The target is a histidine phosphatase family protein from Hyphomicrobiales.

Target sequence: MAVVYFVTHPEVVIDPAVPVPDWGLSEKGKARLEAFCTRPELARVTDVFVSDERKAKDCAMLLQAVRGLSFTVDHRLGENDRSSTGYVAPPRFWEIVDEFFAKPTESTSGWERAIDAQMRIRSAVADCIAARTGSGDLIIFAHGGVGALLLSSLTSQPISRGTDQPINGGGCYFTFDSDSMALLSGWSDIVP

Starting minibinder: HEQTREELREELLELVAYFREQVEEAPDPRDRRRARALARDVKEAIEREDPEELEEAEERVQEIFDDPDFSDQELDYVFQSLLIEVGKYREALT

Modelled complex:
Amino acid sequence: MAVVYFVTHPEVVIDPAVPVPDWGLSEKGKARLEAFCTRPELARVTDVFVSDERKAKDCAMLLQAVRGLSFTVDHRLGENDRSSTGYVAPPRFWEIVDEFFAKPTESTSGWERAIDAQMRIRSAVADCIAARTGSGDLIIFAHGGVGALLLSSLTSQPISRGTDQPINGGGCYFTFDSDSMALLSGWSDIVP
Amino acid sequence: HEQTREELREELLELVAYFREQVEEAPDPRDRRRARALARDVKEAIEREDPEELEEAEERVQEIFDDPDFSDQELDYVFQSLLIEVGKYREALT
């Protein structure tokens, strides 16, 4: 049995001139992620998987710098595809997010449907677990939207915003058992 | 289609109203006071359509955002959005 840490990237630098997947961690986000990487329980981690988005790869590179762990990139770990809108200011951004979760079988503003993103993240996570080469724990660096969808699936709840991470800018994680897929701990701040 | 000046103004006012709502959930009362004062100043600068007041408001948004004693992570996206949208509107007025 291995513990899977599903970790969302922390704060990013918003840049409307750059595609959203190319946004990187802010200095605040880097500092929070670095603090997380020094946690003593992470000494048991032997495998790291990460989405191909810049903000998530920044997380994996910081962990590599702190603990020497290599990582495997898997683009299927990406956020629900929001490329149709790019940057959107609040509150409109959150209105779209609410509709995305409320109507999971419809494409909201051209976004990937929640039901499709859920199936994708479930499959990607299962494949990461199957591809594990170490005997310890796993970290998956990914995103809040797909994290909420995965958590709904793990807890047998319908898709809703009720399983969304508690910090809108990210930097949260939950844990589950790699064999049973049973939730071990719900959402926590990477730096409590 | 690029946003009109009127569309930028309306989106910015909605963003400021949203910011005011989010401020009330901040746990530190000192952060709430500072953020309320900022929201009021930004709104007044928008209503006066004054680029110099908008620039001053941007500077104050930046000062609070950069303050190491300001700890509310929930406002990070909103602060960055304020800087972006105030800047867009200020440029549209000039």
């Amino acid at each position: 049995m291995a513990v899977v840490y599903f970790v969302t990237h922390p704060e990013v630098v918003i840049d409307p001139a750059v595609p959203v997947p190319d946004w990187g961690l802010s200095e605040k986000g880097k500092a929070r992620l670095e603090a997380f990487c020094t946690r003593p329980e992470l000494a048991r981690v032997t495998d790291v998987f990460v989405s191909d988005e810049r903000k998530a790869k920044d997380c994996a590179m910081l962990l590599q710098a702190v603990r020497g762990l290599s990582f495997t990139v898997d683009h299927r770990l990406g956020e629900n595809d929001r490329s149709s809108t790019g940057y959107v200011a609040p509150p409109r951004f959150w209105e779209i997010v609410d509709e995305f979760f409320a109507k999971p079988t419809e494409s909201t503003s051209g976004w990937e449907r929640a039901i499709d993103a859920q199936m994708r993240i479930r499959s990607a996570v299962a494949d990461c677990i199957a591809a594990r080469t170490g005997s310890g724990d796993l970290i998956i660096f990914a995103h809040g939207g797909v994290g909420a969808l995965l958590l709904s699936s793990l807890t047998s709840q319908p898709i809703s915003r009720g399983t969304d991470q508690p910090i809108n800018g990210g930097g949260c994680y939950f844990t589950f058992d790699s064999d049973s897929m049973a939730l071990l701990s719900g959402w926590s701040d990477i730096v409590p | 289609h690029e946003q009109t000046r009127e569309e930028l103004r309306e989106e910015l006012l909605e963003l400021v109203a949203y910011f005011r709502e989010q401020v009330e959930e901040a746990p530190d009362p000192r952060d709430r006071r500072r953020a309320r004062a900022l929201a009021r100043d930004v709104k007044e600068a928008i209503e006066r359509e004054d680029p110099e007041e908008l620039e001053e408001a941007e500077e104050r948004v930046q000062e609070i955002f950069d303050d190491p004693d300001f700890s509310d992570q929930e406002l990070d996206y909103v602060f960055q959005s304020l800087l972006i949208e105030v800047g867009k509107y200020r440029e549209a007025l000039t």

All structures and binding outcomes here are computational predictions, and none has been measured in an experiment.

The first candidate changes the binder's Lys88 to His, on helix 4, where the lysine just grazes the target's Tyr87. Taken on its own, this edit appears to disfavor binding in the model. Histidine makes no lasting contact, perhaps because it has less reach, and the starting design stays.

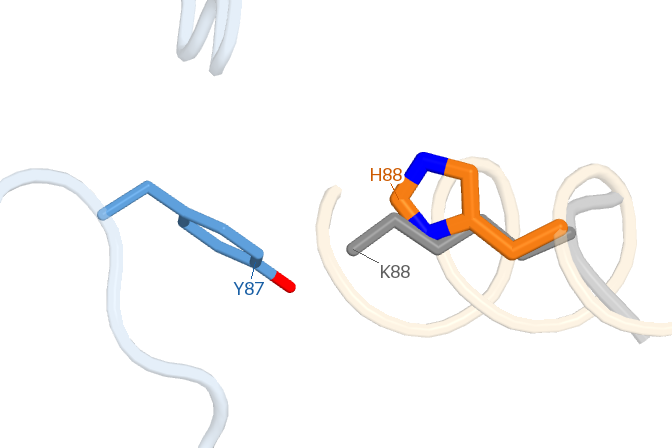
Lys88 to His beside the target's Tyr87, with the old side chain in gray, the new one in orange and target residues in blue. These views use one predicted model apiece and draw its polar contacts as dashes; the text goes by what most predictions agree on, which may be fewer bonds.

The next candidate combines Tyr18 to Phe, Phe70 to Leu, Ser71 to Val and Thr94 to Gln. Tyr18, on helix 1, rests against the target's Pro90, Pro91 and Trp94 and hydrogen-bonds to that tryptophan. The other three are loop residues with no stable target contact. Per the model, the set probably enhances recognition of the target, and it becomes the best design so far. Phe18 keeps the ring contacts without the hydrogen bond, Val71 brushes the target's Lys28, and the binder's Tyr77 now also meets Tyr87. A plain aromatic ring may suit the proline and tryptophan surface, but no single edit can be credited.

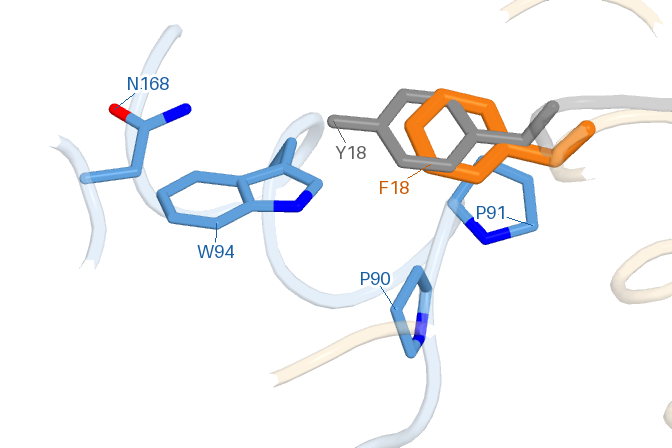
Tyr18 to Phe, with the target's Pro90, Pro91, Trp94 and Asn168.

Glu55 to Ala alters a position on binder helix 3 that does not engage the target. With this edit, predicted binding holds about steady. Alanine makes no contact either, which likely explains the indifference, and the edit is not kept.

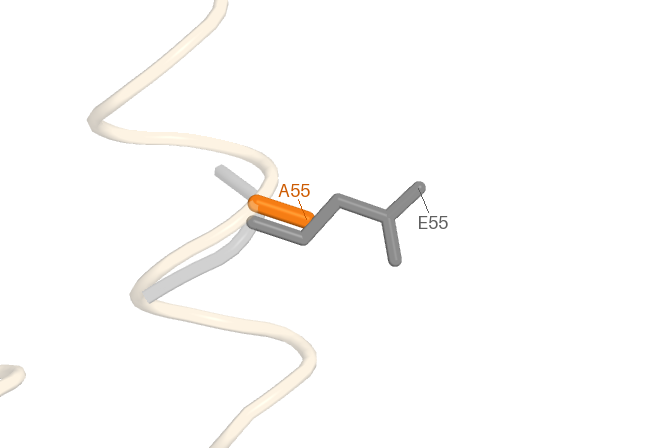
Glu55 to Ala, with no target residue near enough to show.

Also on helix 3, Phe65 to Ala replaces a residue whose backbone hydrogen-bonds to the target's Lys28. By itself, the edit appears to disfavor modeled binding, and Phe65 stays. The backbone bond survives, so the contacts don't explain the loss. The large ring may help support the binder's own fold.

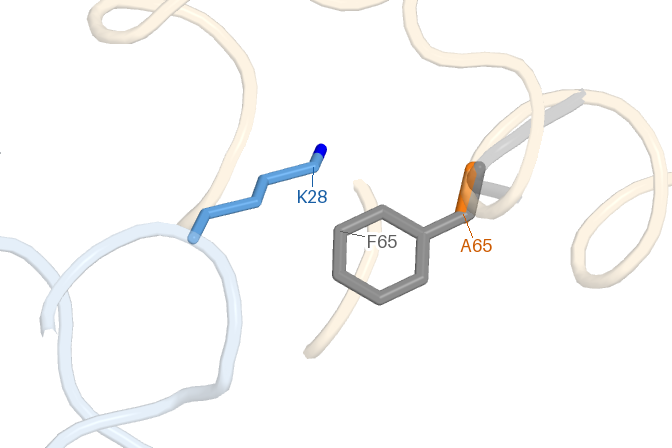
Phe65 to Ala near the target's Lys28.

Gln22 to Glu, Pro27 to Lys and Val78 to Ser come together. The binder's Gln22, on helix 1, and Pro27, in a loop, have no regular partner on the target, while Val78, on helix 4, skims its Pro90. Per the model, the trio probably enhances recognition, and this is now the best design so far. Ser78 still only skims Pro90 and the other two stay clear, so the contacts offer no explanation.

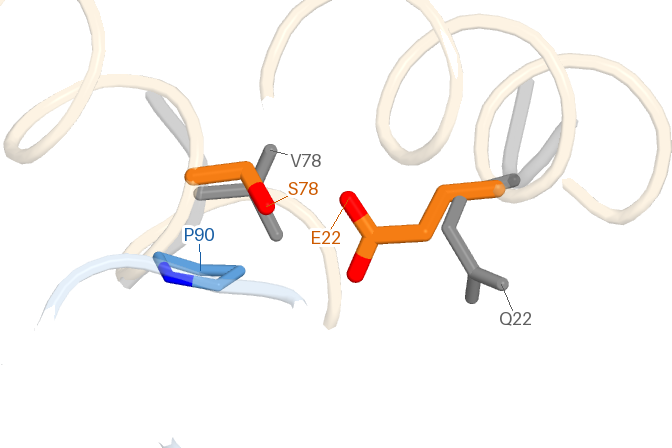
Val78 to Ser and Gln22 to Glu, with the target's Pro90.

Another candidate brings Leu15 to Phe, Gln73 to Phe and Ser81 to Phe. Leu15, on helix 1, lies against the target's Pro90. On helix 4, Gln73 touches the target's Arg32, and Ser81 meets Pro90 and hydrogen-bonds to Tyr87. With these edits, predicted binding weakens sharply, and none is kept. Phe15 still reaches Pro90, but Phe73 loses Arg32. Phe81 spreads over Ile14, Tyr87, Ala89 and Pro90 without the hydrogen bond, while the binder's Tyr77 leaves Tyr87, Val88 and Pro90 for Glu11 and Val12. The added bulk may crowd Tyr77 out of its place.

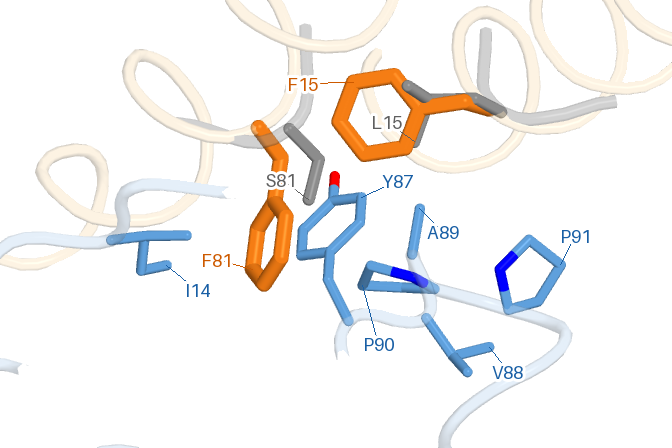
Ser81 to Phe and Leu15 to Phe, with the target's Ile14 and Tyr87 through Pro91.

Phe18 to Tyr, Tyr77 to Leu and Ile84 to Lys follow. Phe18 covers the target's Pro90, Pro91 and Trp94. On helix 4, Tyr77 contacts the target's Ile14, Tyr87, Pro90 and Phe93 and hydrogen-bonds to the Val88 backbone, while Ile84 sits against Ile14, Pro16 and Tyr87. Taken together, the edits appear to strongly disfavor predicted binding and are dropped. The model cannot place this binder reliably, so its contacts are unknown. Losing a ring and putting a charge against a nonpolar surface are both plausible causes.

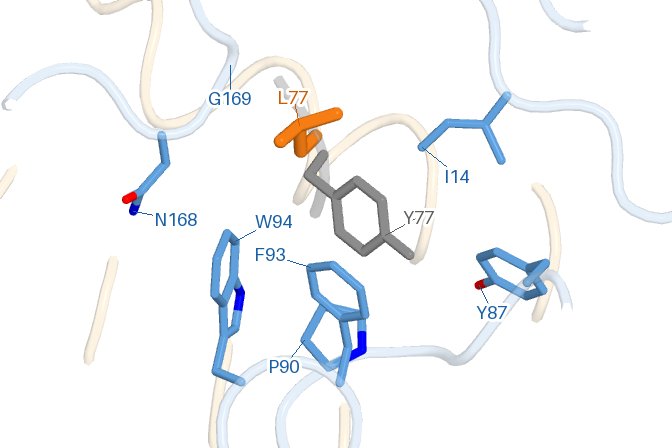
Tyr77 to Leu, overlaid on the earlier design's pose, with target residues including Ile14, Tyr87, Pro90, Phe93 and Trp94.

The next set is Phe65 to Gln, Asp76 to Glu, Tyr77 to Phe and Ser81 to Thr. Asp76, on helix 4, touches the target's Glu11. Phe65 holds the backbone bond to Lys28, and Tyr77 and Ser81 work around the target's Tyr87 and Pro90. Per the model, the set probably impairs recognition, so it is left behind. Gln65 loses Lys28, Phe77 retains only Ile14, and Thr81 stays in contact without its hydrogen bond. Glu76 reaches the target's Lys28 and bonds to Ser26, but brings its negative charge close to Glu11. That repulsion may contribute, though the edits cannot be separated here.

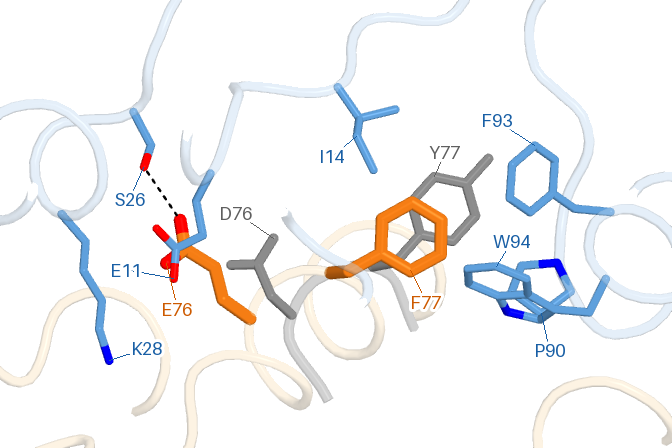
Tyr77 to Phe and Asp76 to Glu, with target residues including Glu11, Ile14, Ser26, Lys28 and Pro90.

Arg36 to Glu reverses a charge on binder helix 2, at a position with no steady hold on the target. With this edit, computed binding is essentially unchanged, and Arg36 is retained. Glu36 also stays out of the interface. The binder's Glu74 picks up contact and a hydrogen bond with the target's Asn168, to no evident benefit.

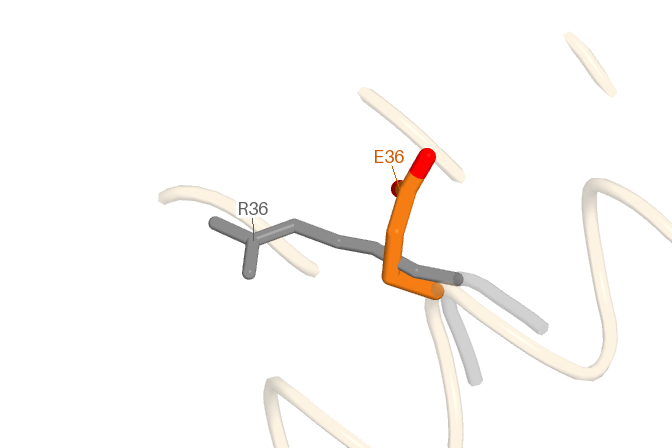
Arg36 to Glu, with no target residue close enough to draw.

Leu15 to Arg, Phe65 to Thr and Asp76 to Ser change the binder residues that meet the target's Pro90, Lys28 and Glu11, respectively. As a group, they appear to strongly disfavor binding in the model and are discarded. Arg15 still touches Pro90, but Thr65 lets go of Lys28 and Ser76 hardly reaches Glu11. The binder's Tyr77, though unedited, loses Tyr87, Val88 and Phe93, which suggests that the fit of helix 4 has shifted.

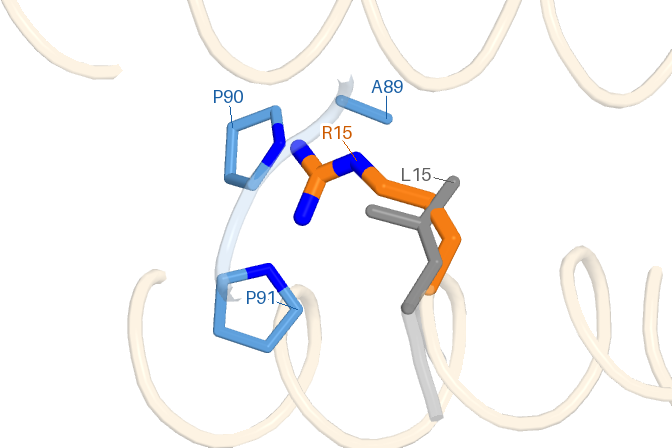
Leu15 to Arg, with the target's Ala89, Pro90 and Pro91.

Then come Glu14 to Asp, Leu15 to Phe, Asp67 to Ser and Glu85 to Asp. On helix 1, Glu14 grazes the target's Pro91 and Leu15 meets Pro90. Asp67, in a loop, brushes the target's Lys28, and Glu85, on helix 4, rests on its Ala89. Per the model, these edits probably impair recognition severely, and they go no further. Asp14 and Phe15 contact the prolines and Ser67 still brushes Lys28, but Asp85 only skims Tyr87 and Ala89, and the binder's Tyr77 loses Tyr87. The shorter acid and bulkier ring may loosen the fit, although these modest shifts explain little of so large a drop.

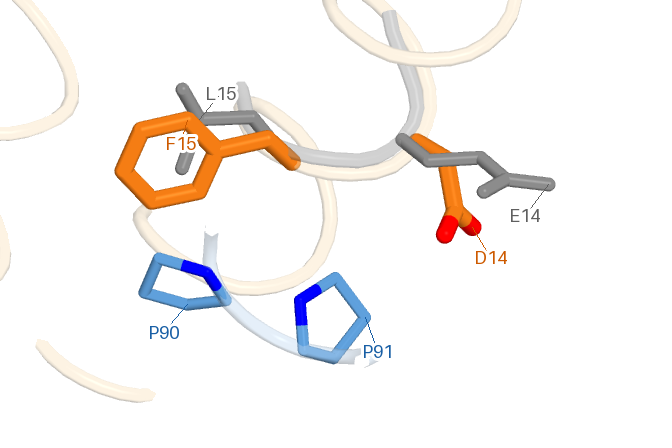
Leu15 to Phe and Glu14 to Asp, with the target's Pro90 and Pro91.

Phe18 to Tyr returns, this time with Glu22 to Lys and Gln73 to Asn. Phe18 lies on the target's Pro90, Pro91 and Trp94, Glu22 is free of the target, and Gln73 touches its Arg32. With these edits, predicted binding weakens, and the best design so far stands. Tyr18 regains the hydrogen bond to Trp94, Lys22 touches nothing on the target, and Asn73 loses Arg32, probably for lack of length. The restored bond does not offset whatever the set costs.

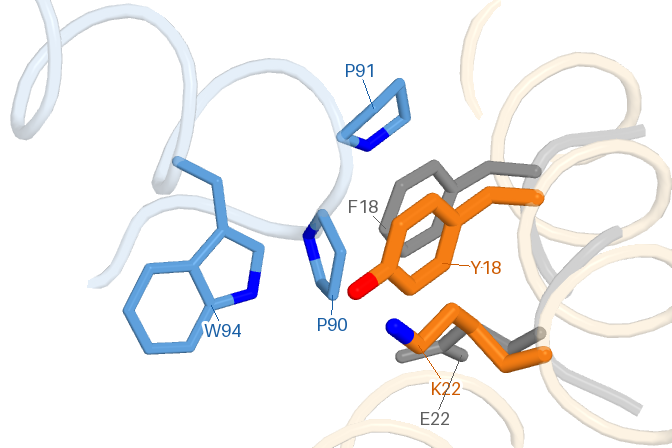
Phe18 to Tyr and Glu22 to Lys, with the target's Pro90, Pro91 and Trp94.

Phe18 to Gly removes the side chain facing that same target patch of Pro90, Pro91 and Trp94. Taken on its own, it appears to strongly disfavor predicted binding, and Phe18 stays. Glycine makes no lasting contact, and a new touch between the binder's Gln73 and the target's Ile167 does not compensate. The ring likely supplies important nonpolar packing, and glycine may also destabilize helix 1.

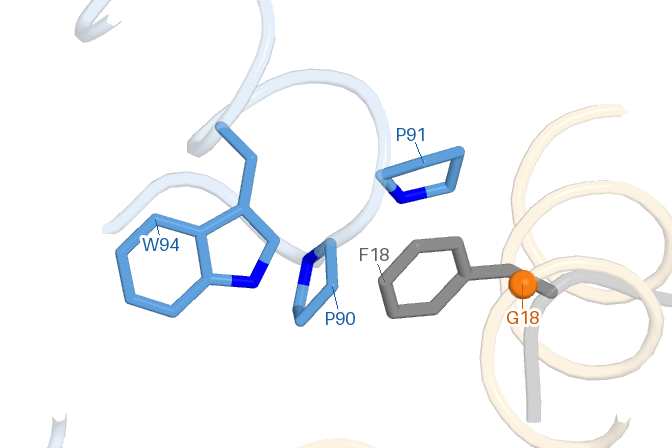
Phe18 to Gly, with the target's Pro90, Pro91 and Trp94.

Tyr77 to Phe is now tried alone. The tyrosine sits among the target's Ile14, Tyr87, Pro90 and Phe93, hydrogen-bonding to the Val88 backbone. Per the model, the edit probably enhances recognition, making this the best design so far. Phe77 gives up the bond, keeps the other contacts and adds Trp94. Shedding the hydroxyl may let the ring settle better into this nonpolar site. Its earlier poor showing therefore probably depended on the accompanying edits.

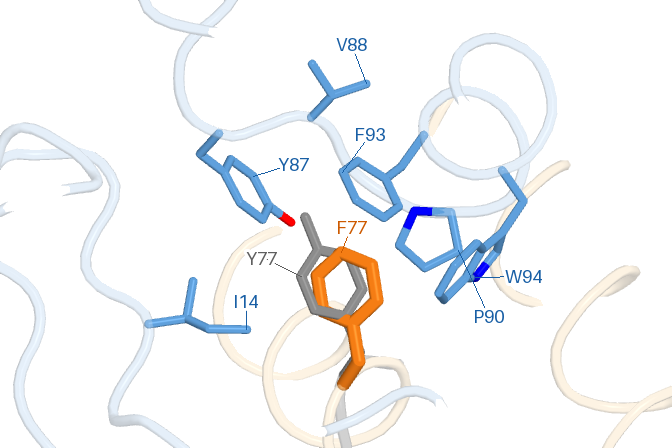
Tyr77 to Phe, with the target's Ile14, Tyr87, Val88, Pro90, Phe93 and Trp94.

Leu15 to His is combined with Gln80 to Met and Ile84 to Ala. Leu15 meets the target's Pro90, and Ile84 covers its Ile14, Pro16 and Tyr87. Gln80, on helix 4, lies against Ile14 and hydrogen-bonds to the target backbone at Val12 and Ile14. With these edits, predicted binding weakens greatly, and they are set aside. No trustworthy bound arrangement emerges. Methionine cannot reproduce the amide's bonds and alanine offers little surface, so either could contribute, as could the more polar histidine.

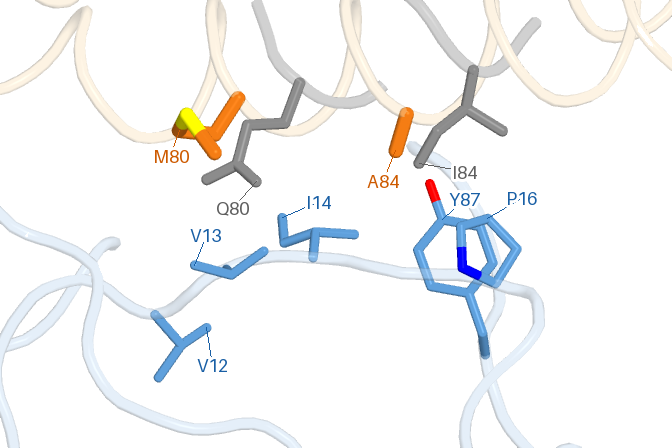
Ile84 to Ala and Gln80 to Met, with the target's Val12, Val13, Ile14, Pro16 and Tyr87.

A further candidate carries Phe18 to Met, Phe65 to Ile, Gln80 to Glu and Glu85 to Lys. Phe18 covers the target's proline and tryptophan patch, Phe65 bonds to Lys28, and Gln80 bonds to the Val12 and Ile14 backbone. Glu85 touches the target's Ala89 and hydrogen-bonds to Tyr87. Together, the edits appear to strongly disfavor modeled binding and are not adopted. The binder's placement is again too uncertain to read contacts. Glutamate's inability to donate hydrogen bonds as glutamine does is one possible cause, alongside the two lost rings and the reversed charge.

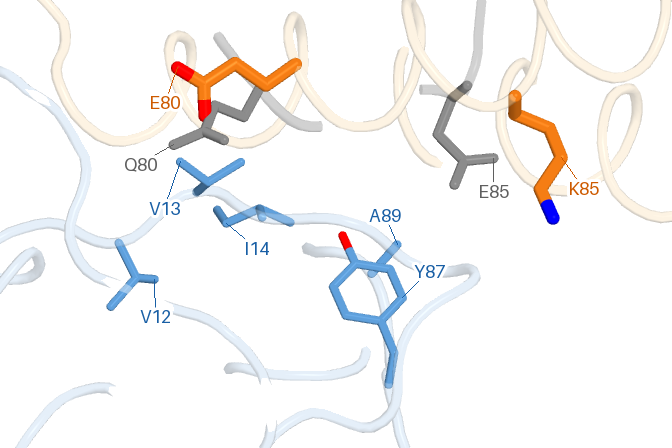
Gln80 to Glu and Glu85 to Lys, with the target's Val12, Val13, Ile14, Tyr87 and Ala89.

The best design overall carries Tyr18 to Phe, Gln22 to Glu, Pro27 to Lys, Phe70 to Leu, Ser71 to Val, Tyr77 to Phe, Val78 to Ser and Thr94 to Gln. It is predicted to bind far better than the start, with a confidently modeled interface.

Final sequence: HEQTREELREELLELVAFFREEVEEAKDPRDRRRARALARDVKEAIEREDPEELEEAEERVQEIFDDPDLVDQELDFSFQSLLIEVGKYREALQ

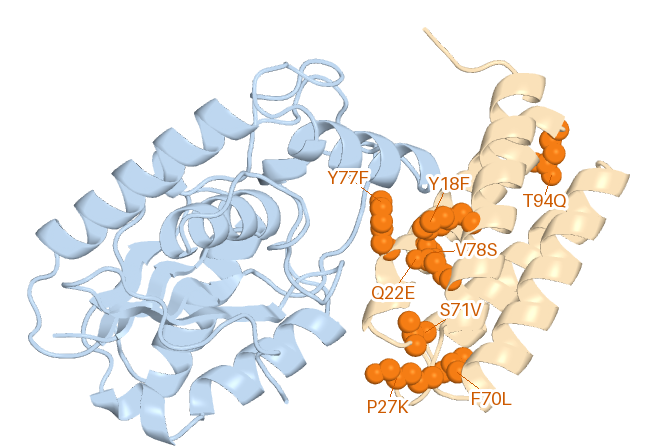
The final complex, with the target in pale blue, the binder in pale orange and side chains that differ from the start as orange spheres.

The predictions favor a binder that uses helices 1 and 4 to cover the target's nonpolar surface of Ile14, Tyr87, Pro90, Pro91, Phe93 and Trp94. Single edits give the clearest guidance: keep a ring at binder position 18, prefer Phe to Tyr at 77, and retain Phe65 and Lys88 over the replacements tried.

The evidence for the other binder positions comes from grouped edits and is less certain. It favors aliphatic Leu15 and Ile84 for packing, a small Ser81 and a long, acidic Glu85 bonding to the target's Tyr87, and the Gln80 amide bonding to its backbone. At the edge, Gln73 reaches the target's Arg32 and Asp76 sits by Glu11, while Glu74, never edited, engages Ile167 and Asn168.

The modeled results argue against bulk at binder positions 15 and 81, a charge at 80 or 84, a longer acid near the target's Glu11, and stripping away the central rings. Changes at binder positions 36 and 55, away from the interface, are predicted to matter little.